Substitutions in a minibinder against 4-carboxymuconolactone decarboxylase

The target, 4-carboxymuconolactone decarboxylase: MTESSTGWTGGQNAFGDFAPGMVHYTDRVLFDEVWEREGLSKRDRSLVTVAALTALGKTDQLAFHLGYARQNGVTDDELKEALLQLAFYAGWPNGMGAMNVLKSIVDREASDRSDQ

The starting binder: DDLEEFLEELSPDEAAELRRLMRRLARDVGGRKPSPRELVREYARLVRAGKLSKKTQRLMRRYVRRKHPKYYNLIIASDVNPDLSPDELFAAMV

Computed backbone of the complex, before any changes:
Amino acid sequence: MTESSTGWTGGQNAFGDFAPGMVHYTDRVLFDEVWEREGLSKRDRSLVTVAALTALGKTDQLAFHLGYARQNGVTDDELKEALLQLAFYAGWPNGMGAMNVLKSIVDREASDRSDQ
Amino acid sequence: DDLEEFLEELSPDEAAELRRLMRRLARDVGGRKPSPRELVREYARLVRAGKLSKKTQRLMRRYVRRKHPKYYNLIIASDVNPDLSPDELFAAMV
């Protein structure tokens, strides 16, 4: 296992020695194994994850996972369509909250490009 | 090194501002060179405290995107959700 390709540290960063079981299952199983399984691409896994977080109203986690979905190949236009869909199935306030997070990310990145 | 290479691409005013941020983050970890993870933690703390201008935040996003891309989504999440503590920020990537 190389540190650059499989070194997920989110659980370790959050909990250190406080909750070693949670850290182990987060970093070594969820991210190092489940996210790496061939049955769904990382792109599709990101859409599933974004959908679950949207339905639960987890805007803190969405700020990271919307960006991660984009890294995994989901376009901004596709995310807008996914969040529109979710507003009808998971509740309008949840979809709107997620859309506001996406807009905040996109607006900051647009500002970064225009200042060049 | 990564910082000095990136600074060469900036205007003198931008370079001075990013250097000042990086010196502040290094002081916050005791003056030694912080790891990228430590940079993210200390950056998030300053964002939460309201201590950084939007211009400074933009320079950090550009730097991290270019030189530490593994951490870019965390920097943007910190900027988007400034009330997150560093621990909450890292937990959010789960």

All structures here are modelled, and every effect comes from comparing predicted interfaces, not from measurement.

What does M93Y do to the starting binder, the first incumbent? Met93, in helix 6, lies against the target's Trp8, Gly10 and Phe64.

Prediction: The mutant is a poorer predicted binder, and the model cannot place it reliably. A rigid aromatic ring may not fit where flexible methionine does.

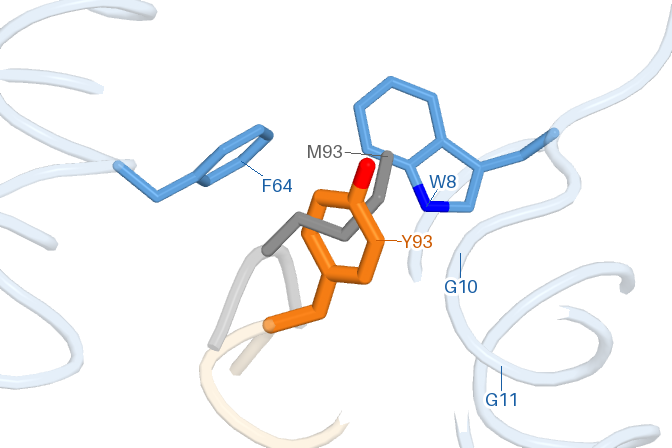
M93Y, with the old side chain gray, the new one orange, and target residues Trp8, Gly10, Gly11 and Phe64 blue. Dashes in these pictures mark polar contacts in a single prediction; a bond that most other predictions lack is treated as absent in the text.

How does I76M fare? Ile76, in helix 5, touches the target's Ile105.

Prediction: This is a better predicted binder and becomes the incumbent. Met76 keeps Ile105 and adds the target's Arg108, probably because an unbranched chain reaches farther. Elsewhere, binder Asn81 gains a hydrogen bond to the backbone of target Thr59.

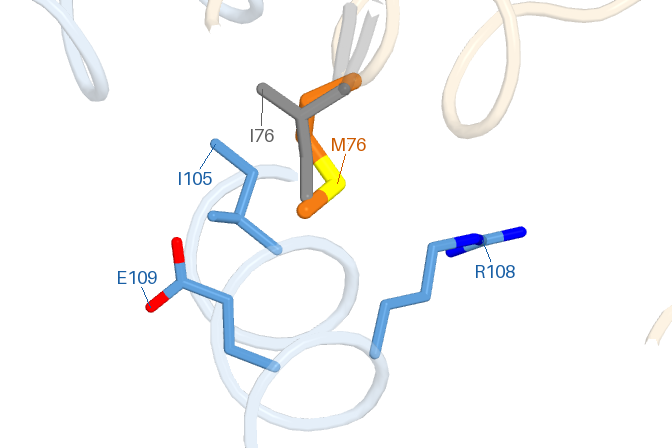
I76M beside target Ile105, Arg108 and Glu109.

What follows from Y72L+N73S+M76I, all in helix 5? Tyr72 hydrogen-bonds to the target's Glu109, Asn73 bonds to its Gln71 and rests on Phe64 and Gly67, and Met76 covers Ile105 and Arg108.

Prediction: A far poorer predicted binder results, with no dependable placement. Restoring isoleucine undoes the previous gain, and the other substitutions plausibly cost two hydrogen bonds.

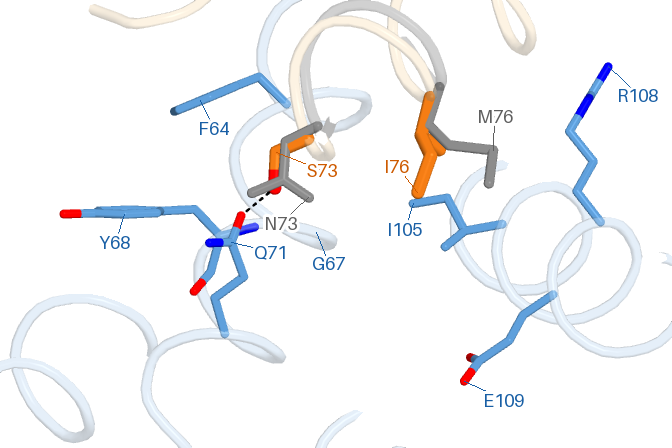
N73S and M76I near target Phe64, Gln71, Ile105 and Arg108.

And K70R+F90S? Lys70, in helix 5, grazes the target's Met1, while Phe90, in helix 6, covers its Asn13 and Ala14.

Prediction: The pair makes a poorer predicted binder. Arg70 bonds to the backbone of target Gly7, but Ser90 reaches only Ala14. Losing the ring's coverage may outweigh the new bond.

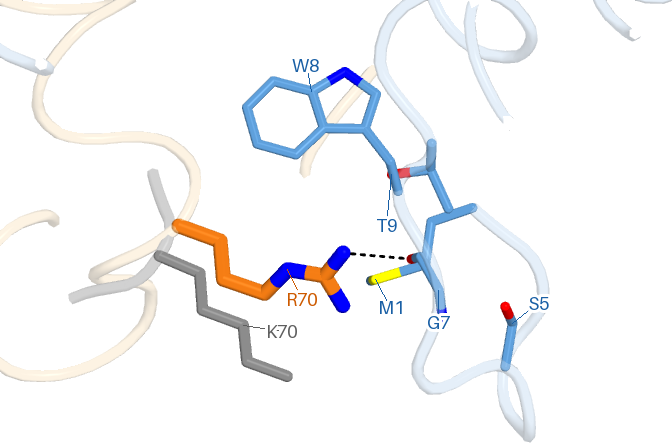
K70R near target Met1, Gly7 and Thr9.

Does R58Q+Y71F matter? Arg58, in helix 4, touches the target's Ser111 and forms a salt bridge with Asp115. Binder Tyr71, in helix 5, bonds to the backbone of target Met1.

Prediction: It is about as good a predicted binder as the incumbent, which stays. Gln58 hydrogen-bonds to Ser111 and Asp115, binder Lys55 takes over the salt bridge, and Phe71 makes no lasting contact. Gains and losses may cancel.

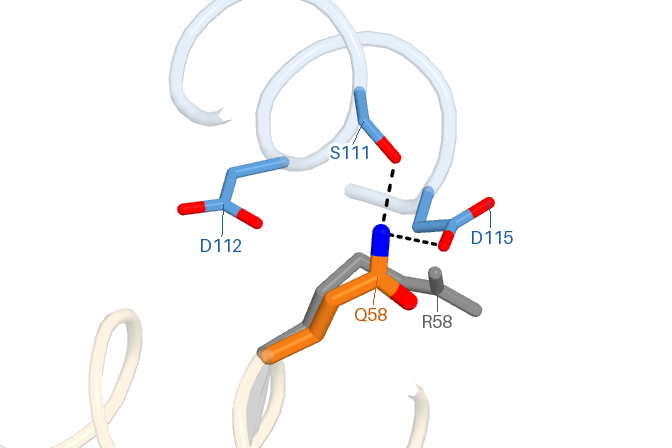
R58Q facing target Ser111, Asp112 and Asp115.

What about R41D+R58K+L74F? Arg41 in helix 3 brushes the target's Asn13, Arg58 pairs with its Asp115, and Leu74 in helix 5 just reaches its Phe64.

Prediction: Together they give a poorer predicted binder. Lys58 keeps the salt bridge and bonds to Ser111, and Phe74 settles against Phe64. Asp41 loses touch with the target, and binder Tyr71 leaves Met1, but these small losses do not clearly explain the result.

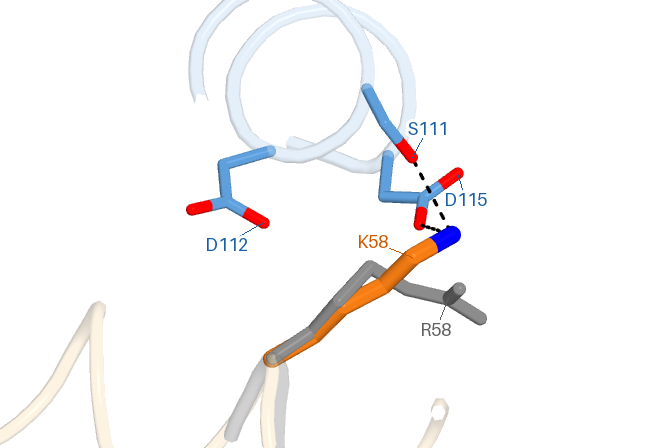
R58K facing target Ser111, Asp112 and Asp115.

How is N73Q+F90Y received? Asn73 meets the target's Phe64, Gly67 and Gln71, and Phe90 its Asn13 and Ala14.

Prediction: The mutant is a poorer predicted binder, although both new residues keep those partners. Binder Asn81 trades target Thr59 for Asp60, hinting at a small shift, but the contacts offer no clear cause.

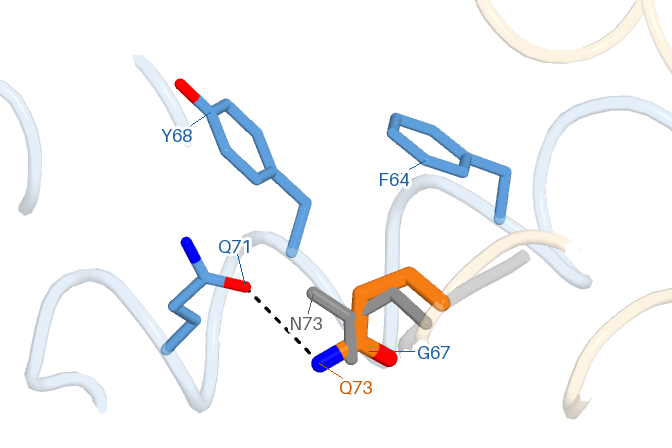
N73Q beside target Phe64, Gly67, Tyr68 and Gln71.

What happens with R58Q+M93A? Arg58 still engages the target's Ser111 and Asp115, and Met93 its Trp8, Gly10 and Phe64.

Prediction: A better predicted binder emerges, and both substitutions are carried forward. Gln58 hydrogen-bonds to target Ser111, Asp112 and Asp115, while Ala93 keeps only Phe64. The amide suits this polar patch, and alanine may ease crowding. R58Q brought no gain alongside Y71F, but neither substitution is tested alone.

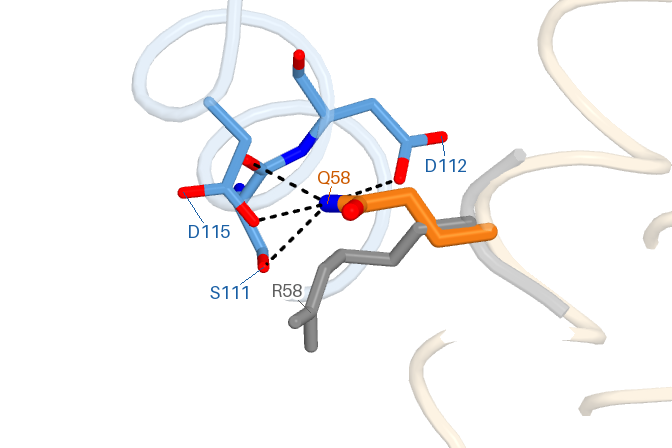
R58Q among target Ser111, Asp112 and Asp115.

Where does R61M+V80R+V94T lead? Arg61, in helix 4, forms a salt bridge with the target's Asp112 despite lying near its like-charged Arg108. Val80, in helix 5, nestles against Ser104, Ile105 and Arg108. Val94, at the binder's tail, touches target Thr26 and bonds through its backbone to His65.

Prediction: This is a far poorer predicted binder, with an uncertain position on the target. Methionine cannot keep the salt bridge, and Arg80 probably forces bulk and positive charge against Arg108.

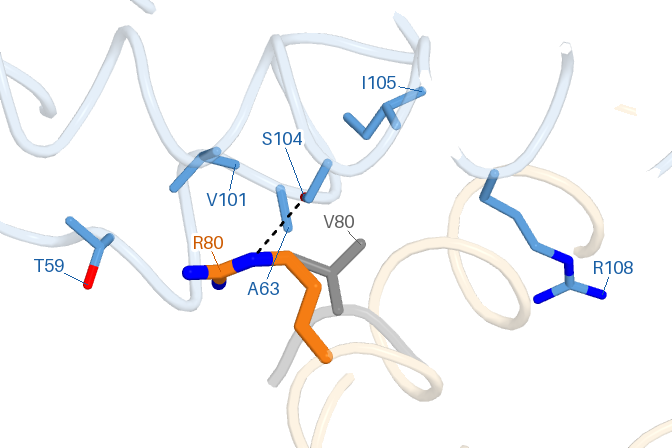
V80R near target Ala63, Ser104, Ile105 and Arg108.

What comes of R37E+L74W+N81S? Arg37, in helix 3, bonds to the backbone of target Asn13, and Leu74 skims Phe64. Asn81, in the loop after helix 5, bonds to the backbone of target Thr59.

Prediction: The trio yields a better predicted binder and the new incumbent. Trp74 spreads across the target's Trp8, Gly10 and Phe64, the surface Met93 once covered. Ser81 bonds to target Asp60, and Glu37 rests on Asn13 while binder Arg41 supplies the backbone bond. Burying the large ring is a plausible benefit, though the credit cannot be divided.

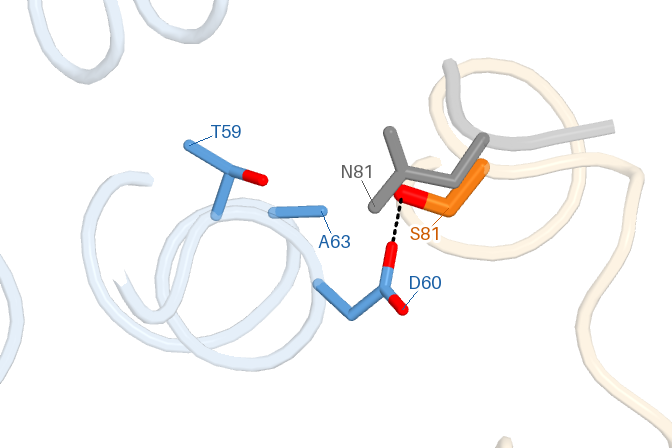
N81S beside target Thr59, Asp60 and Ala63.

What is the effect of E37D+F90L? Both old residues touch the target's Asn13, and Phe90 also reaches Ala14.

Prediction: The result is a far poorer predicted binder. Asp37 gains a hydrogen bond to Asn13, but Leu90 loses Ala14 and binder Trp74 slips off target Gly10. The Phe90 ring may help seat this edge of the interface.

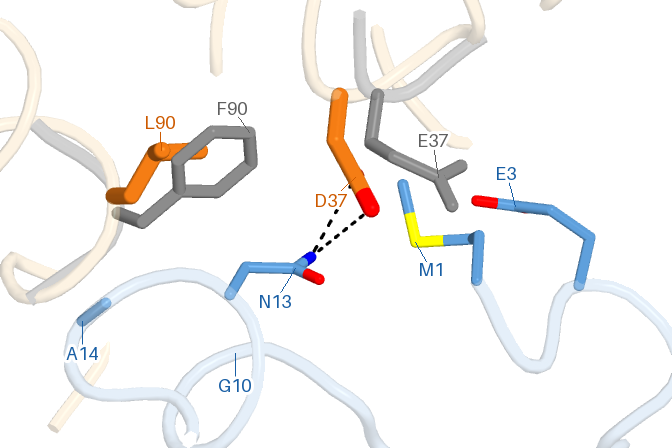
F90L and E37D near target Gly10, Asn13 and Ala14.

And D79T+F90L+A92G? The backbone of Asp79, in helix 5, bonds to the target's Arg108. Phe90 covers Asn13 and Ala14, and Ala92, in helix 6, lightly touches target Asp60, Gln61, Phe64 and His65.

Prediction: This too is a far poorer predicted binder. Thr79 meets Arg108 without the bond, and Gly92 has no steady partner. The Ala14 and Gly10 contacts vanish again, casting suspicion on the shared F90L without proving it responsible.

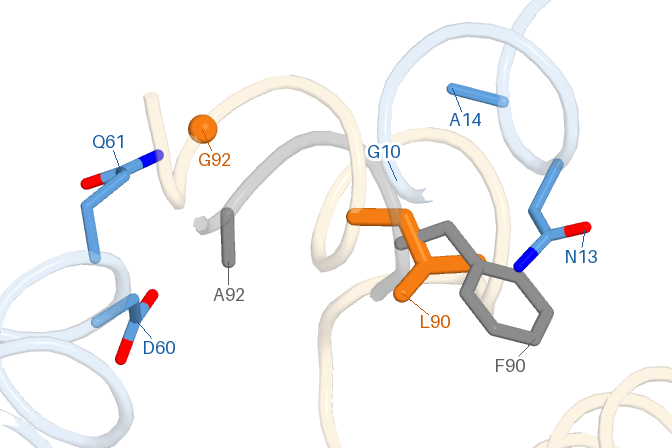
F90L and A92G near target Asn13, Ala14, Asp60 and Gln61.

How does Q58Y compare? Gln58 hydrogen-bonds to the target's Ser111, Asp112 and Asp115.

Prediction: Tyrosine makes a poorer predicted binder. It lies on both aspartates but bonds only to Asp115, and binder Lys55 loses its salt bridge. A stiff ring apparently cannot reproduce the amide's network.

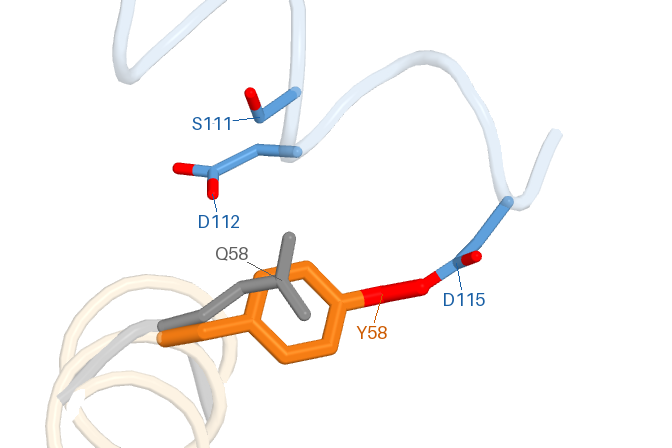
Q58Y facing target Ser111, Asp112 and Asp115.

What does K70E+Y72I+N73K bring? Lys70 now brushes the target's Gly7 and Thr9, Tyr72 bonds to its Glu109, and Asn73 to its Gln71.

Prediction: The mutant is a far poorer predicted binder, and no trustworthy complex forms. Isoleucine lacks the bonding hydroxyl, and lysine may be too long for the space beside target Gly67.

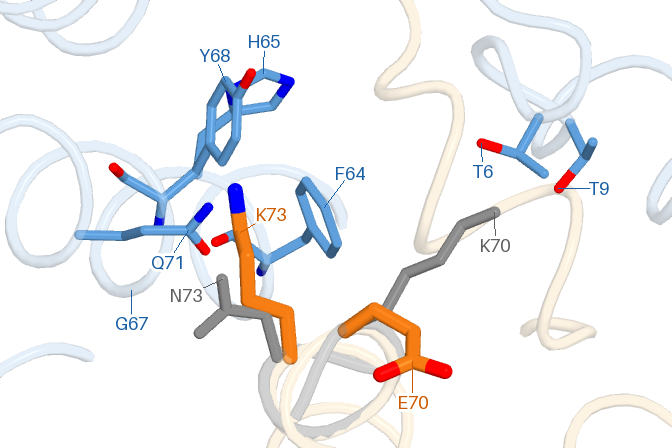
N73K and K70E, laid onto the earlier design's pose, near target Thr9, Phe64, Gly67 and Gln71.

Does R62Q make a difference? Arg62, in helix 4, leans on the target's Asp112.

Prediction: It is neither a clearly better nor a clearly poorer predicted binder, so the incumbent stands. Gln62 keeps the contact and bonds to the Asp112 backbone, suggesting that positive charge is dispensable here.

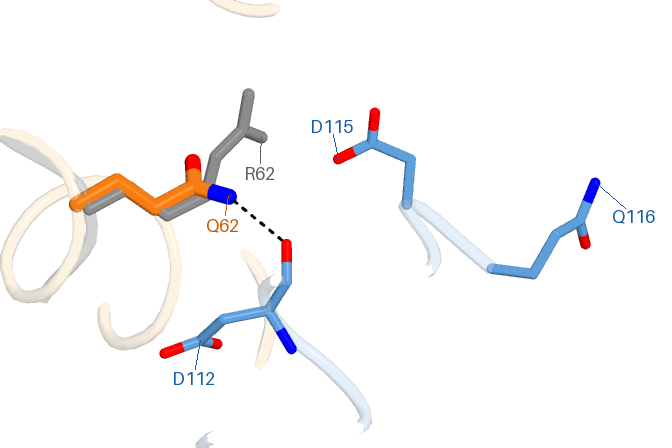
R62Q near target Asp112, Asp115 and Gln116.

What about R65H+D87M+A93L? Arg65, in helix 4, forms a salt bridge with the target's Glu109. In helix 6, Asp87 touches target Ala14, and Ala93 touches Phe64 and bonds through its backbone to His65.

Prediction: These make a far poorer predicted binder. The binder's new histidine loses the salt bridge, Met87 adds target Phe15, and Leu93 abandons both partners for target Leu53. The larger side chain may displace the binder's end.

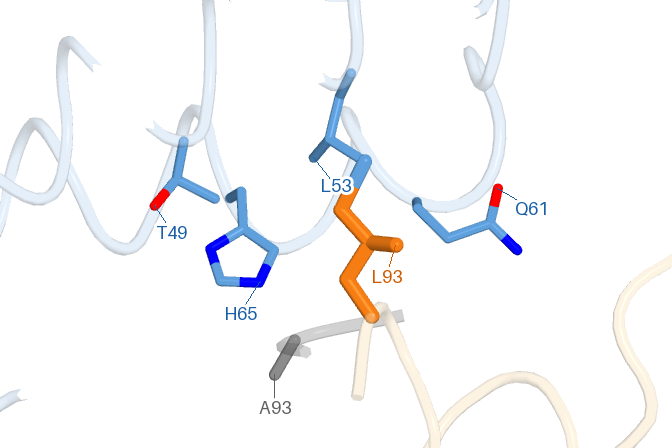
A93L, with the old binder laid onto the new pose, near target Thr49, Leu53, Gln61 and His65.

The best design carries R37E+R58Q+L74W+I76M+N81S+M93A. It is a far better predicted binder than the start, with a confidently modelled interface.

Its sequence: DDLEEFLEELSPDEAAELRRLMRRLARDVGGRKPSPEELVREYARLVRAGKLSKKTQQLMRRYVRRKHPKYYNWIMASDVSPDLSPDELFAAAV

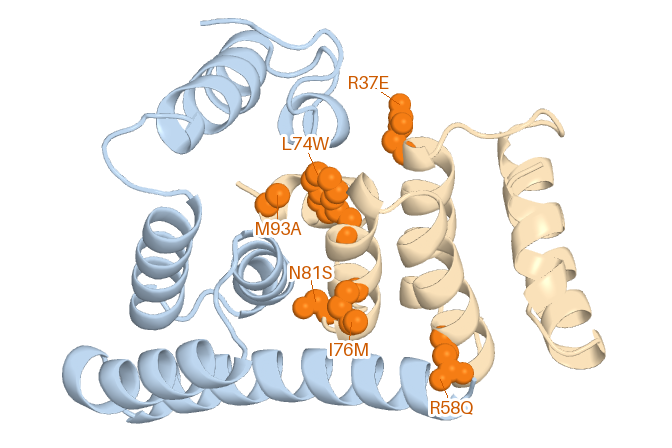
The final complex, with the target pale blue, the binder pale orange and side chains that differ from the start as orange spheres.

The predictions favor a binder whose helix 5 carries the central packing: Trp74 over the target's Trp8, Gly10 and Phe64, flexible Met76 on Ile105 and Arg108, and compact Val80 beside Ser104. Around these, they favor hydrogen bonds from binder Tyr72, Asn73 and Ser81 to target Glu109, Gln71 and Asp60. In helix 4, Gln58 suits the target's Ser111 and neighboring aspartates, while Lys55, Arg61 and Arg65 pair with Asp115, Asp112 and Glu109. In helix 6, they favor Phe90 over target Asn13 and Ala14, and a small residue at 93.

They disfavor tyrosine at binder positions 58 and 93. Less certainly, because these substitutions come in groups, they argue against replacing Tyr72, Asn73 or Phe90, putting arginine at 80 or leucine at 93, and removing the salt bridges of Arg61 and Arg65.